# Mutational analysis of a designed minibinder against the Rheinheimera antitermination protein

Arg185 was the most distinctive residue of the target site. In the starting design, four binder residues converged on this helical arginine: Asp38, Asp42 and Glu45 through salt bridges, and Val41 through packing. The target was the antitermination protein from Rheinheimera, or possibly one domain of it, and the binder was a 63-residue minibinder whose first and third helices made the contacts.

Around Arg185, the target offered nonpolar helix surface at Val36, Leu37 and Leu40, an acidic residue at Asp55, and loops spanning residues 108–110 and 127–131. All structures were modelled, and every effect described below is a difference in a predicted interface score that no experiment has tested. Each variant was built on the baseline, meaning the best design up to that point.

Target sequence: MVMSVERLFSRQCPKSITGDPSMFRKSANPMTGEDVLGILGQVQHREPLGAAVLDAQIAQDKNARAKCVGTLQAYLASTGVNDNLAFALAEAATAEVCDSPACKKCHGTGSILSKEHSKFVECPRCNGVGRYIPSQRELHQMVCHLLPAEQAVTRYEFNKKWYDVYMGCVDKLHRAAGQAGQCARVLLDGMDV

Starting design, the first baseline: MLKYIAKLLRYAIFILEKSGDGIDIRELLSMSSGDLFDLIVDFIEDYTDTRYQRWKKRRKRIS

Co-folded model of the target and the binder:
């Protein structure tokens, strides 16, 4: 539907859509650097968590990463989670979304070129995910490592009670990032007039 | 100002890494700020949606 989606059909694959530089459409009313700065400021104001996720994930902004952790920790604390566990869950979720290494076989694209079929197929190493995601057992170990020893939780308690809470945090970060991107798109399209 | 320019460059570098040999850095350096930002927003929309849909698919397989 959206032309930009079709232009990016490779979807982070190693190969660009066409490789043709002319495919970058120029606006009839070009934006200035001040216009870009204004949009960035409005996105950060309207979608502060999502802007922080994008900056941490894409721009490697350590301060933005800390904001992601702090925002999730405050959210969890407001729901009754003790501060240490809230931090551990927030840190683990932020690490998954912002720090996880790209799959070494597909380099983050989730696809590889099949020589047999002369087309891109789902990467068999990561099953299309494109990134390393810890198992439930590994996640439990990571969270307990971040806790004081006297506050460690059993694997049973983690899997029964805290795993879904963790998954909600990861979901919240992904949704926030998408909302910030859409906010930027709406503001950008409004400037083309 | 310098933070704004550095941020756009970091986003542009990330896009170059994901595109492989499809986009020349000289082409990015010749773009206006508005054209570069439009490209970055296009990429962000696709990238975040792809990351989210793939994560949701894996979450379903685990549960």
């Amino acid at each position: 539907m959206v032309m930009s989606v079709e232009r990016l059909f490779s979807r982070q694959c190693p190969k660009s859509i066409t490789g043709d530089p002319s495919m970058f459409r120029k606006s009839a009313n070009p934006m200035t650097g001040e216009d870009v700065l204004g949009i960035l400021g409005q996105v950060q104001h309207r979608e502060p968590l999502g802007a922080a996720v994008l900056d941490a994930q894409i721009a490697q902004d350590k301060n933005a990463r800390a904001k992601c952790v702090g925002t999730l920790q405050a959210y969890l604390a407001s729901t009754g989670v003790n501060d240490n566990l809230a931090f551990a869950l927030a840190e683990a979720a932020t690490a998954e979304v912002c720090d996880s290494p790209a799959c070494k076989k597909c380099h983050g694209t989730g696809s590889i070129l099949s020589k047999e079929h002369s087309k891109f197929v789902e990467c068999p190493r990561c099953n299309g995910v494109g990134r390393y995601i810890p198992s439930q057992r590994e996640l439990h170990q990571m969270v307990c490592h971040l806790l004081p020893a006297e506050q460690a939780v059993t694997r049973y308690e983690f899997n029964k009670k805290w795993y879904d809470v963790y998954m909600g945090c990861v979901d919240k970060l992904h949704r926030a990032a998408g909302q910030a991107g859409q906010c930027a798109r709406v503001l950008l399209d409004g400037m083309d007039v | 100002m310098l933070k704004y320019i550095a941020k756009l460059l970091r986003y542009a570098i990330f896009i170059l890494e994901k595109s492989g040999d499809g986009i020349d850095i000289r082409e990015l350096l010749s773009m206006s700020s508005g054209d570069l930002f439009d490209l970055i927003v296009d990429f962000i929309e696709d990238y975040t949606d792809t990351r989210y849909q793939r994560w949701k698919k894996r979450r379903k397989r685990i549960s």

## Asp42 to Ser, Phe43 to Leu, Glu45 to Lys, Thr48 to Tyr

Predicted binding strength for the aspartate 42 to serine, phenylalanine 43 to leucine, glutamate 45 to lysine and threonine 48 to tyrosine variant seemed much lower than for the baseline, which was kept. On helix 3 of the baseline, Asp42 formed salt bridges with target Arg7 and Arg185, Glu45 packed against Arg185 and paired with it, and Thr48 packed on Ala177. Phe43 only grazed Ile58. The variant gave no reliable pose, so its new contacts could not be read. Lysine 45 may have repelled Arg185, but the four effects could not be separated.

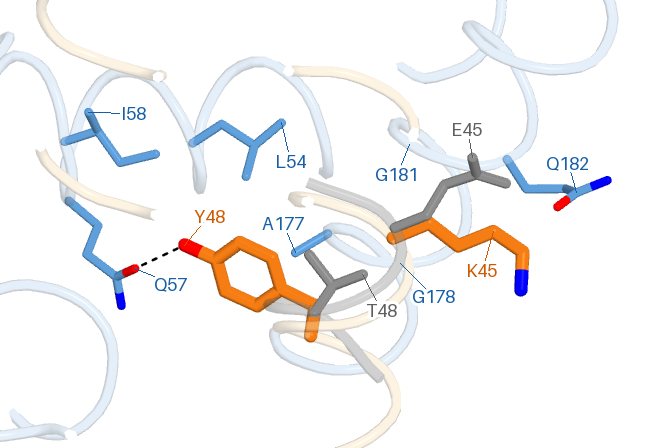
Threonine 48 to tyrosine and glutamate 45 to lysine near target Ala177, Gly181 and Gln182, with the old side chains in gray, the new in orange and the target in blue. Here and below, any dashes link polar atoms that lie close in one sampled model; only those that persist from model to model count as bonds in the text.

## Tyr4 to Met, Phe43 to Glu, Asp46 to Tyr, Arg61 to Val

The tyrosine 4 to methionine, phenylalanine 43 to glutamate, aspartate 46 to tyrosine and arginine 61 to valine variant probably bound less strongly, by prediction, and the baseline was unchanged. Tyr4, on helix 1, had packed on target Val36, Leu37 and Leu40; methionine kept only the two leucines. Glu43 packed on Phe9, and Tyr46 made slight contact with Met1 and Val2, where Asp46 had no steady contact. Arg61 had formed a salt bridge with Glu122, which uncharged valine could not replace. That lost charge pair may have contributed.

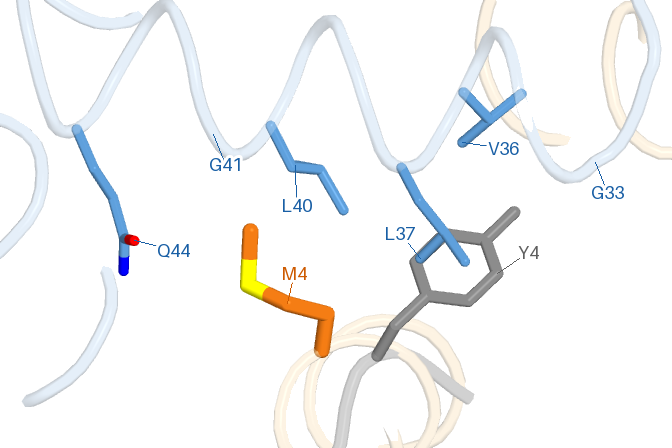
Tyrosine 4 to methionine beside target Val36, Leu37 and Leu40.

## Phe43 to Leu, Thr48 to Val

After phenylalanine 43 to leucine and threonine 48 to valine, the binder likely bound more loosely, according to the prediction, and the baseline stood. Val48 still packed on target Ala177, as threonine had, while Leu43 lost the slight touch on Ile58. These local changes did not explain the result. The pose also shifted, however, and two side-chain hydrogen bonds to the target backbone disappeared: Arg10 to Ala59 and Arg54 to Gly108. Their loss may have mattered more than the mutated side chains themselves.

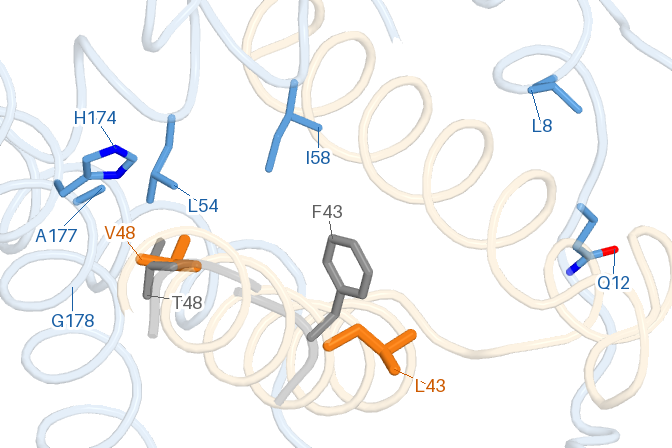
Threonine 48 to valine and phenylalanine 43 to leucine near target Ile58 and Ala177.

## Lys7 to Tyr, Val41 to Ile, Tyr47 to Gln, Arg54 to Leu

Predicted binding strength for the lysine 7 to tyrosine, valine 41 to isoleucine, tyrosine 47 to glutamine and arginine 54 to leucine variant seemed much lower than for the baseline, which was retained. In that baseline, Lys7 paired with target Asp55, Val41 packed on Ala184, Arg185 and Leu188, and Tyr47 packed on Gln57 and Ile58. Arg54 hydrogen-bonded to the backbone of Gly108, Thr109 and Gly128. No trustworthy pose emerged for the variant. Leucine's inability to replace the hydrogen bonds of Arg54 was one plausible cause among four mutations.

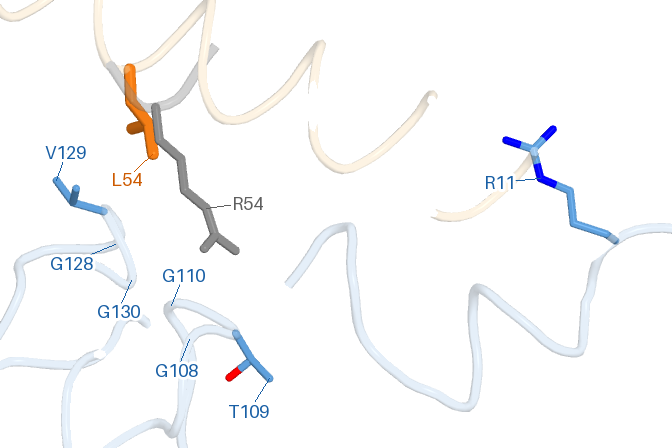
Arginine 54 to leucine at the target loops containing Gly108, Thr109, Gly128 and Val129.

## Arg51 to Gln, Arg58 to His

The arginine 51 to glutamine and arginine 58 to histidine variant probably bound more strongly, by prediction, and became the new baseline. Arg51, on helix 3, had hydrogen-bonded to the backbone of target Val97 but also lay against Arg131, another positive charge. Gln51 instead hydrogen-bonded to Arg131. His58 kept the packing of Arg58 on Val129 and Ile133. The pose shifted, giving Arg54 a hydrogen bond to the Val129 backbone but costing Tyr47 its packing on Gln57 and Ile58. Less charge repulsion near Arg131 may explain the gain, although the mutations were not tested separately.

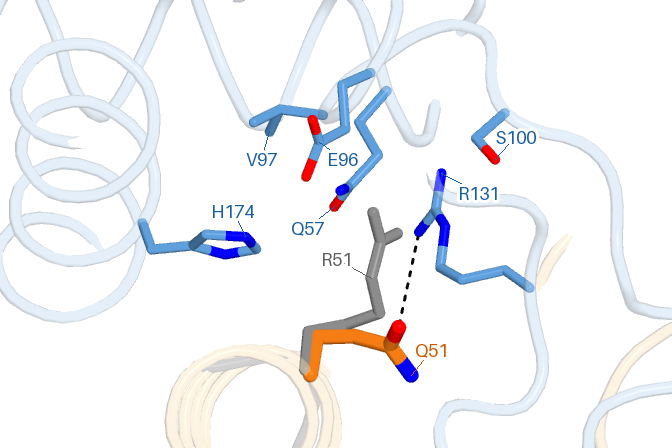
Arginine 51 to glutamine near target Val97 and Arg131.

## Tyr11 to Val, Leu39 to Gly

After tyrosine 11 to valine and leucine 39 to glycine, the binder likely bound much more loosely, the model predicted, so the baseline remained. Tyr11, on helix 1, had hydrogen-bonded to the backbone of target Leu54 and Asp55 and to the Asp55 side chain, while packing on Leu54, Ile58 and Ala59. Valine retained only the Ile58 packing. Leu39 had no steady contact, and Gly39 merely grazed Leu8. Valine is smaller and lacks a polar side-chain group, which probably accounted for part of the loss.

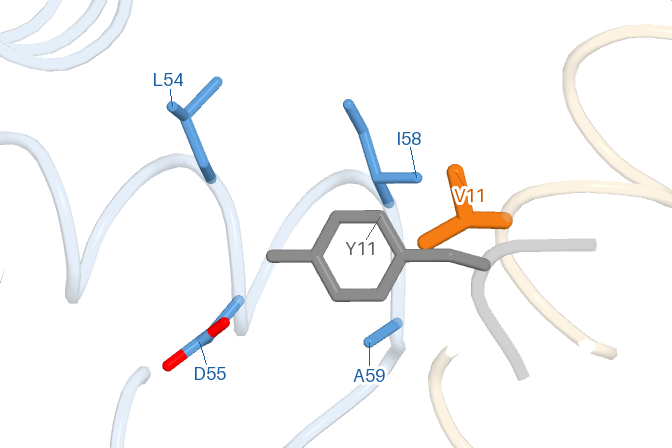
Tyrosine 11 to valine beside target Leu54, Asp55, Ile58 and Ala59.

## Val41 to Pro, Tyr47 to Phe

Predicted binding strength for the valine 41 to proline and tyrosine 47 to phenylalanine variant seemed much lower than for the baseline, which carried on. Pro41 kept packing on target Arg185 and Leu188 but lost Ala184. Phe47 packed on Gln57, which Tyr47 had only grazed. The pose shifted, and Phe37 lost Leu188, Asp38 lost its salt bridge with Arg185, and Arg54 lost its hydrogen bond to the Val129 backbone. Proline fits poorly within a helix, which may have disturbed these neighboring contacts.

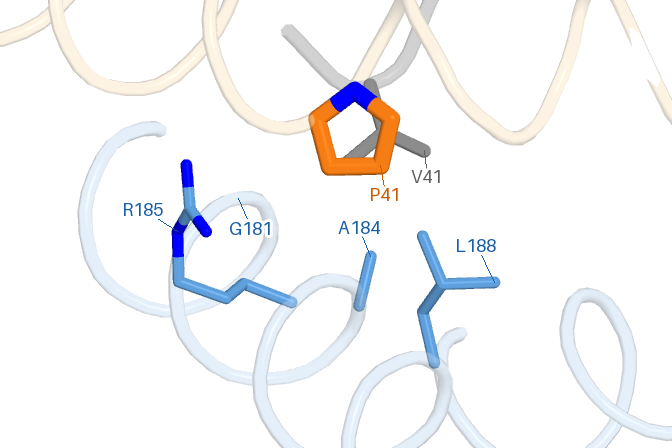
Valine 41 to proline near target Ala184, Arg185 and Leu188.

## Tyr11 to Trp, Arg54 to Gln

The tyrosine 11 to tryptophan and arginine 54 to glutamine variant probably bound much less strongly, by prediction, leaving the baseline in place. Trp11 still packed on target Leu54, Ile58 and Ala59 but made none of tyrosine's hydrogen bonds to Leu54 and Asp55. Gln54 likewise kept its packing on Val129 yet lost the hydrogen bonds to the backbone of Gly108, Thr109 and Val129. Small gains elsewhere included Met1 packing on Leu37. The retained packing apparently did not compensate for the lost polar contacts.

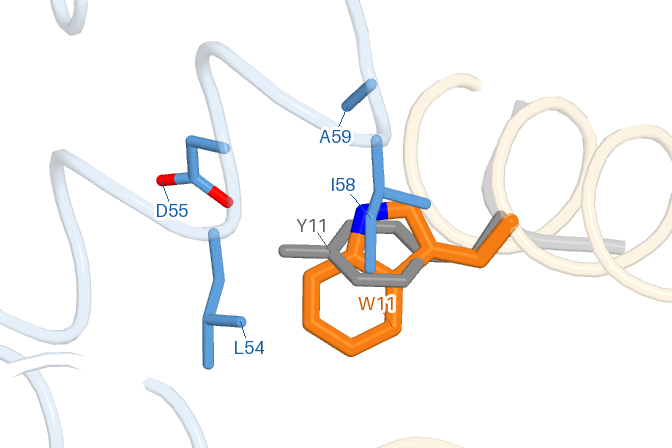
Tyrosine 11 to tryptophan beside target Leu54, Asp55, Ile58 and Ala59.

## Asp42 to Gln, Phe43 to Leu

After aspartate 42 to glutamine and phenylalanine 43 to leucine, the binder likely bound about as before, in the model's estimate, and the baseline was not replaced. Asp42 had paired with target Arg185, whereas Gln42 and Leu43 both only grazed Gln12. As the pose shifted, Asp38 also lost its salt bridge with Arg185, and Gln51 its hydrogen bond to Arg131. New packing appeared from Asp21 on Met3, Met31 on Val5 and Ile44 on Gly181. The contacts did not clearly explain why these losses left the prediction level.

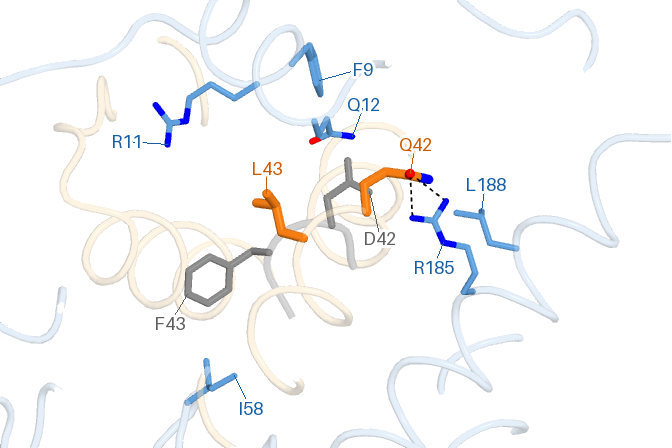
Aspartate 42 to glutamine and phenylalanine 43 to leucine near target Gln12, Ile58 and Arg185.

## Tyr4 to Leu, Lys7 to Ala

Predicted binding strength for the tyrosine 4 to leucine and lysine 7 to alanine variant seemed lower than for the baseline, which was kept. Leu4 packed on target Leu54 and Ile58 instead of tyrosine's Val36, Leu37 and Leu40. Ala7 only brushed Ile58 and Ala59, whereas Lys7 had formed salt bridges with Asp55 and Asp61. In the shifted pose, Met1 packed on Leu40, Val43 and Gln44, but Tyr11 lost its contacts with Leu54. Removing the positive charge opposite Asp55 may have weakened this end of helix 1.

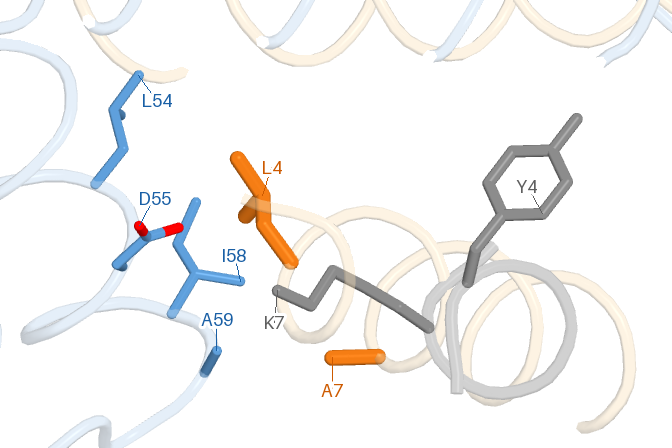
Tyrosine 4 to leucine and lysine 7 to alanine near target Leu54, Asp55 and Ile58, with the old binder laid onto the new pose.

## Glu45 to Asp, Tyr47 to Arg

The glutamate 45 to aspartate and tyrosine 47 to arginine variant probably bound less strongly, by prediction, and the baseline held. Asp45 preserved the packing and salt bridge with target Arg185 and added a hydrogen bond to Gln182. Arg47 touched Gln57 as lightly as tyrosine had. The mutated positions therefore did not explain the result. Elsewhere in the shifted pose, Gln51 lost its hydrogen bond to Arg131 and Arg54 its bond to the Val129 backbone, which may have outweighed new packing of Ile44 on Ile58.

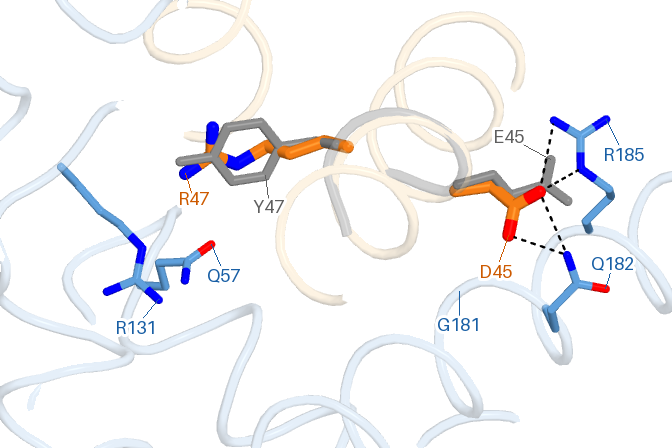
Glutamate 45 to aspartate and tyrosine 47 to arginine near target Gln57, Gln182 and Arg185.

## Phe14 to Gly, Ile44 to Asn, Glu45 to Gln, Trp55 to Phe

After phenylalanine 14 to glycine, isoleucine 44 to asparagine, glutamate 45 to glutamine and tryptophan 55 to phenylalanine, the binder likely bound tighter, the model predicted, and this variant became the baseline. Gly14 gave up most of phenylalanine's contact with target Ile58, but Asn44 packed on Ile58 as well as Leu54. Gln45 exchanged the salt bridge with Arg185 for a hydrogen bond and also packed on Gly181. Phe55 kept tryptophan's packing on Met167, Val170, Asp171 and His174 without its hydrogen bond to Glu96. New hydrogen bonds from Arg10 to the Gln60 backbone and Lys18 to the Gln57 backbone may have helped; no single mutation could be credited.

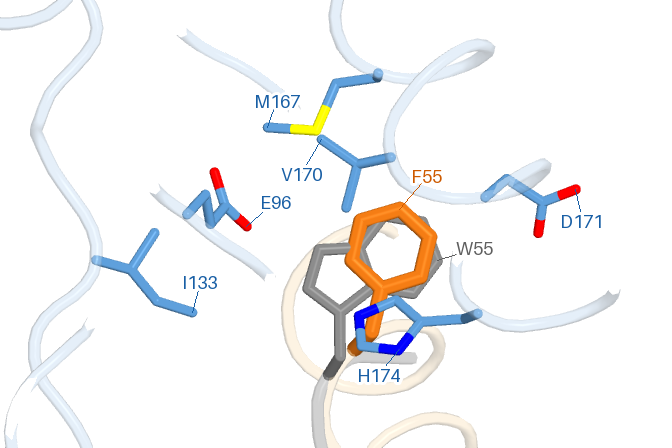
Tryptophan 55 to phenylalanine among target Glu96, Met167, Val170, Asp171 and His174.

## Tyr11 to Lys, Asp24 to Asn, Arg54 to Glu, His58 to Phe

Predicted binding strength for the tyrosine 11 to lysine, aspartate 24 to asparagine, arginine 54 to glutamate and histidine 58 to phenylalanine variant seemed much lower than for the baseline, which stayed. Tyr11 had bonded to target Leu54 and Asp55, and Arg54 to the backbone of Gly108, Thr109, Gly128 and Val129. His58 had packed on Ile133, while Asp24, in a loop, had no steady contact. The variant's pose was too uncertain to interpret. Reversing the charge at position 54 may have cost that anchor, though other mutations could also have contributed.

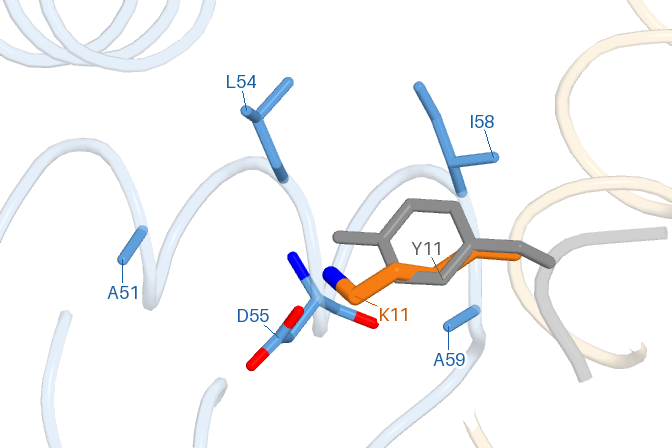
Tyrosine 11 to lysine near target Leu54, Asp55, Ile58 and Ala59, with the variant laid onto the earlier design's pose.

## Phe55 to Trp, Lys57 to Arg

The phenylalanine 55 to tryptophan and lysine 57 to arginine variant probably bound about as strongly, by prediction, and the baseline was not replaced. Trp55 preserved phenylalanine's packing on target Met167, Val170, Asp171 and His174 and restored a hydrogen bond to Glu96. Arg57, however, only grazed Glu122, with which Lys57 had formed a salt bridge, and Ile62 lost its packing on Tyr163. The polar gain at position 55 may have been offset by these losses.

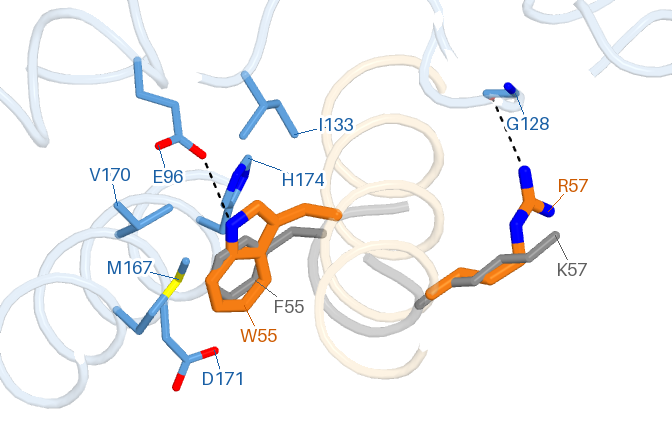
Phenylalanine 55 to tryptophan and lysine 57 to arginine near target Glu96, Gly128, Met167 and His174.

## Tyr4 to Phe, Arg10 to Lys, Phe43 to His, Gln45 to Met

After tyrosine 4 to phenylalanine, arginine 10 to lysine, phenylalanine 43 to histidine and glutamine 45 to methionine, the binder likely bound much more loosely, in the model's prediction, and the baseline persisted. Tyr4 had packed on target Gly33 and Val36, Arg10 had hydrogen-bonded to the backbone of Ala59 and Gln60, and Phe43 had packed on Ile58. Gln45 had hydrogen-bonded to Arg185. No dependable pose was obtained. Methionine could not replace that polar contact, a possible but unisolated cause.

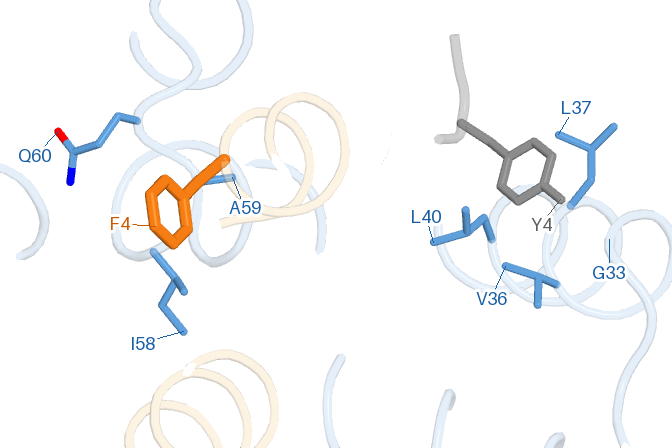
Tyrosine 4 to phenylalanine near target Gly33, Val36, Leu37 and Leu40, with the variant laid onto the earlier design's pose.

## Leu8 to Trp, Phe43 to Leu, Arg54 to His, Arg61 to Gln

Predicted binding strength for the leucine 8 to tryptophan, phenylalanine 43 to leucine, arginine 54 to histidine and arginine 61 to glutamine variant seemed much lower than for the baseline, which was retained. His54 kept a hydrogen bond to the backbone of target Gly128 but lost those to Gly108, Thr109 and Val129. Trp8 moved from Val36 to Ile58, Leu43 packed on Met3 and Leu8 instead of Ile58, and Gln61 lost a slight touch on Asn127. Tyr4 also lost Gly33 and Val36 as the pose shifted. The reduced hydrogen bonding at position 54 probably contributed.

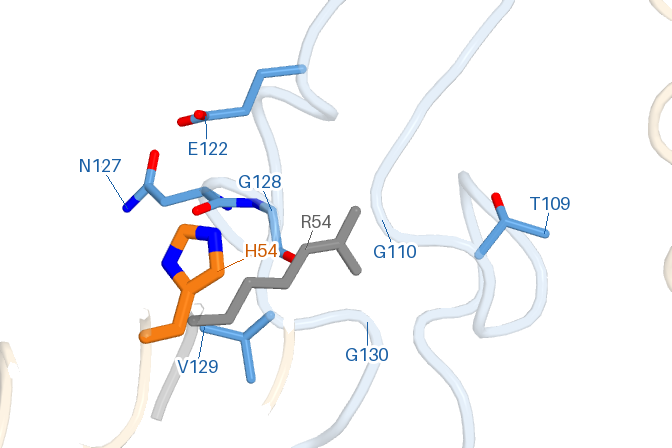
Arginine 54 to histidine near target Thr109, Gly128 and Val129.

## The best design overall

The best predicted design was the variant that introduced Gly14, Asn44, Gln45 and Phe55 on top of Gln51 and His58. It ranked better than the starting design, and its modelled interface was confident.

Final design: MLKYIAKLLRYAIGILEKSGDGIDIRELLSMSSGDLFDLIVDFNQDYTDTQYQRFKKHRKRIS

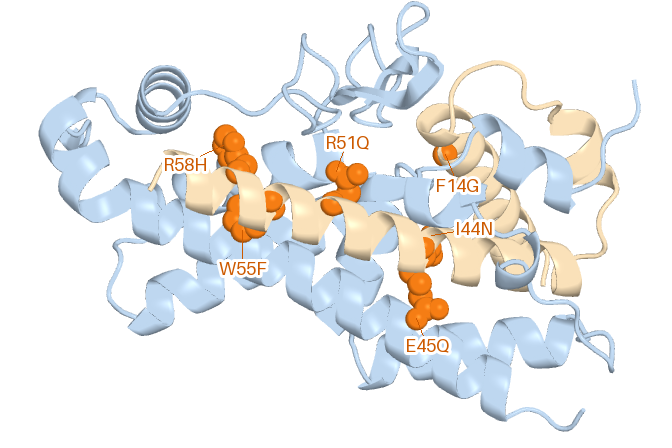
The whole final complex, with the target in pale blue, the binder in pale orange and the side chains that differ from the start shown as orange spheres.

## What this target wants from a binder

The predictions favor tyrosine at binder position 11, where it combines packing on target Leu54, Ile58 and Ala59 with hydrogen bonds to Leu54 and Asp55. Valine, tryptophan and lysine there all appeared in much weaker variants. They similarly favor arginine at position 54, which reaches the backbone of the 108–109 and 128–129 loops; leucine, glutamine, glutamate and histidine all accompanied large predicted losses. Other mutations were always present, so neither position's share is isolated.

At the start of helix 1, Tyr4 suits the nonpolar surface around Val36, and Lys7 suits Asp55. Every replacement tried at either position came in a weaker variant, again with companions. Near Arg185, position 45 favors a polar side chain: glutamine entered with a predicted gain, while lysine and methionine are best avoided. Aspartate kept the contact there but still belonged to a weaker variant. Val41 is best kept, and proline avoided. Asp42 pairs with Arg185, yet a variant with glutamine there held level.

Close to Arg131, the predictions favor glutamine at position 51 and histidine at 58 over two arginines, as a pair. Position 55 needs a large aromatic side chain, and phenylalanine and tryptophan both seem acceptable. Position 43 gives no clear rule, since leucine appeared in both level and weaker variants. Phe37, Asp38 and Tyr52 make substantial modelled contacts but were never mutated, so their importance remains untested.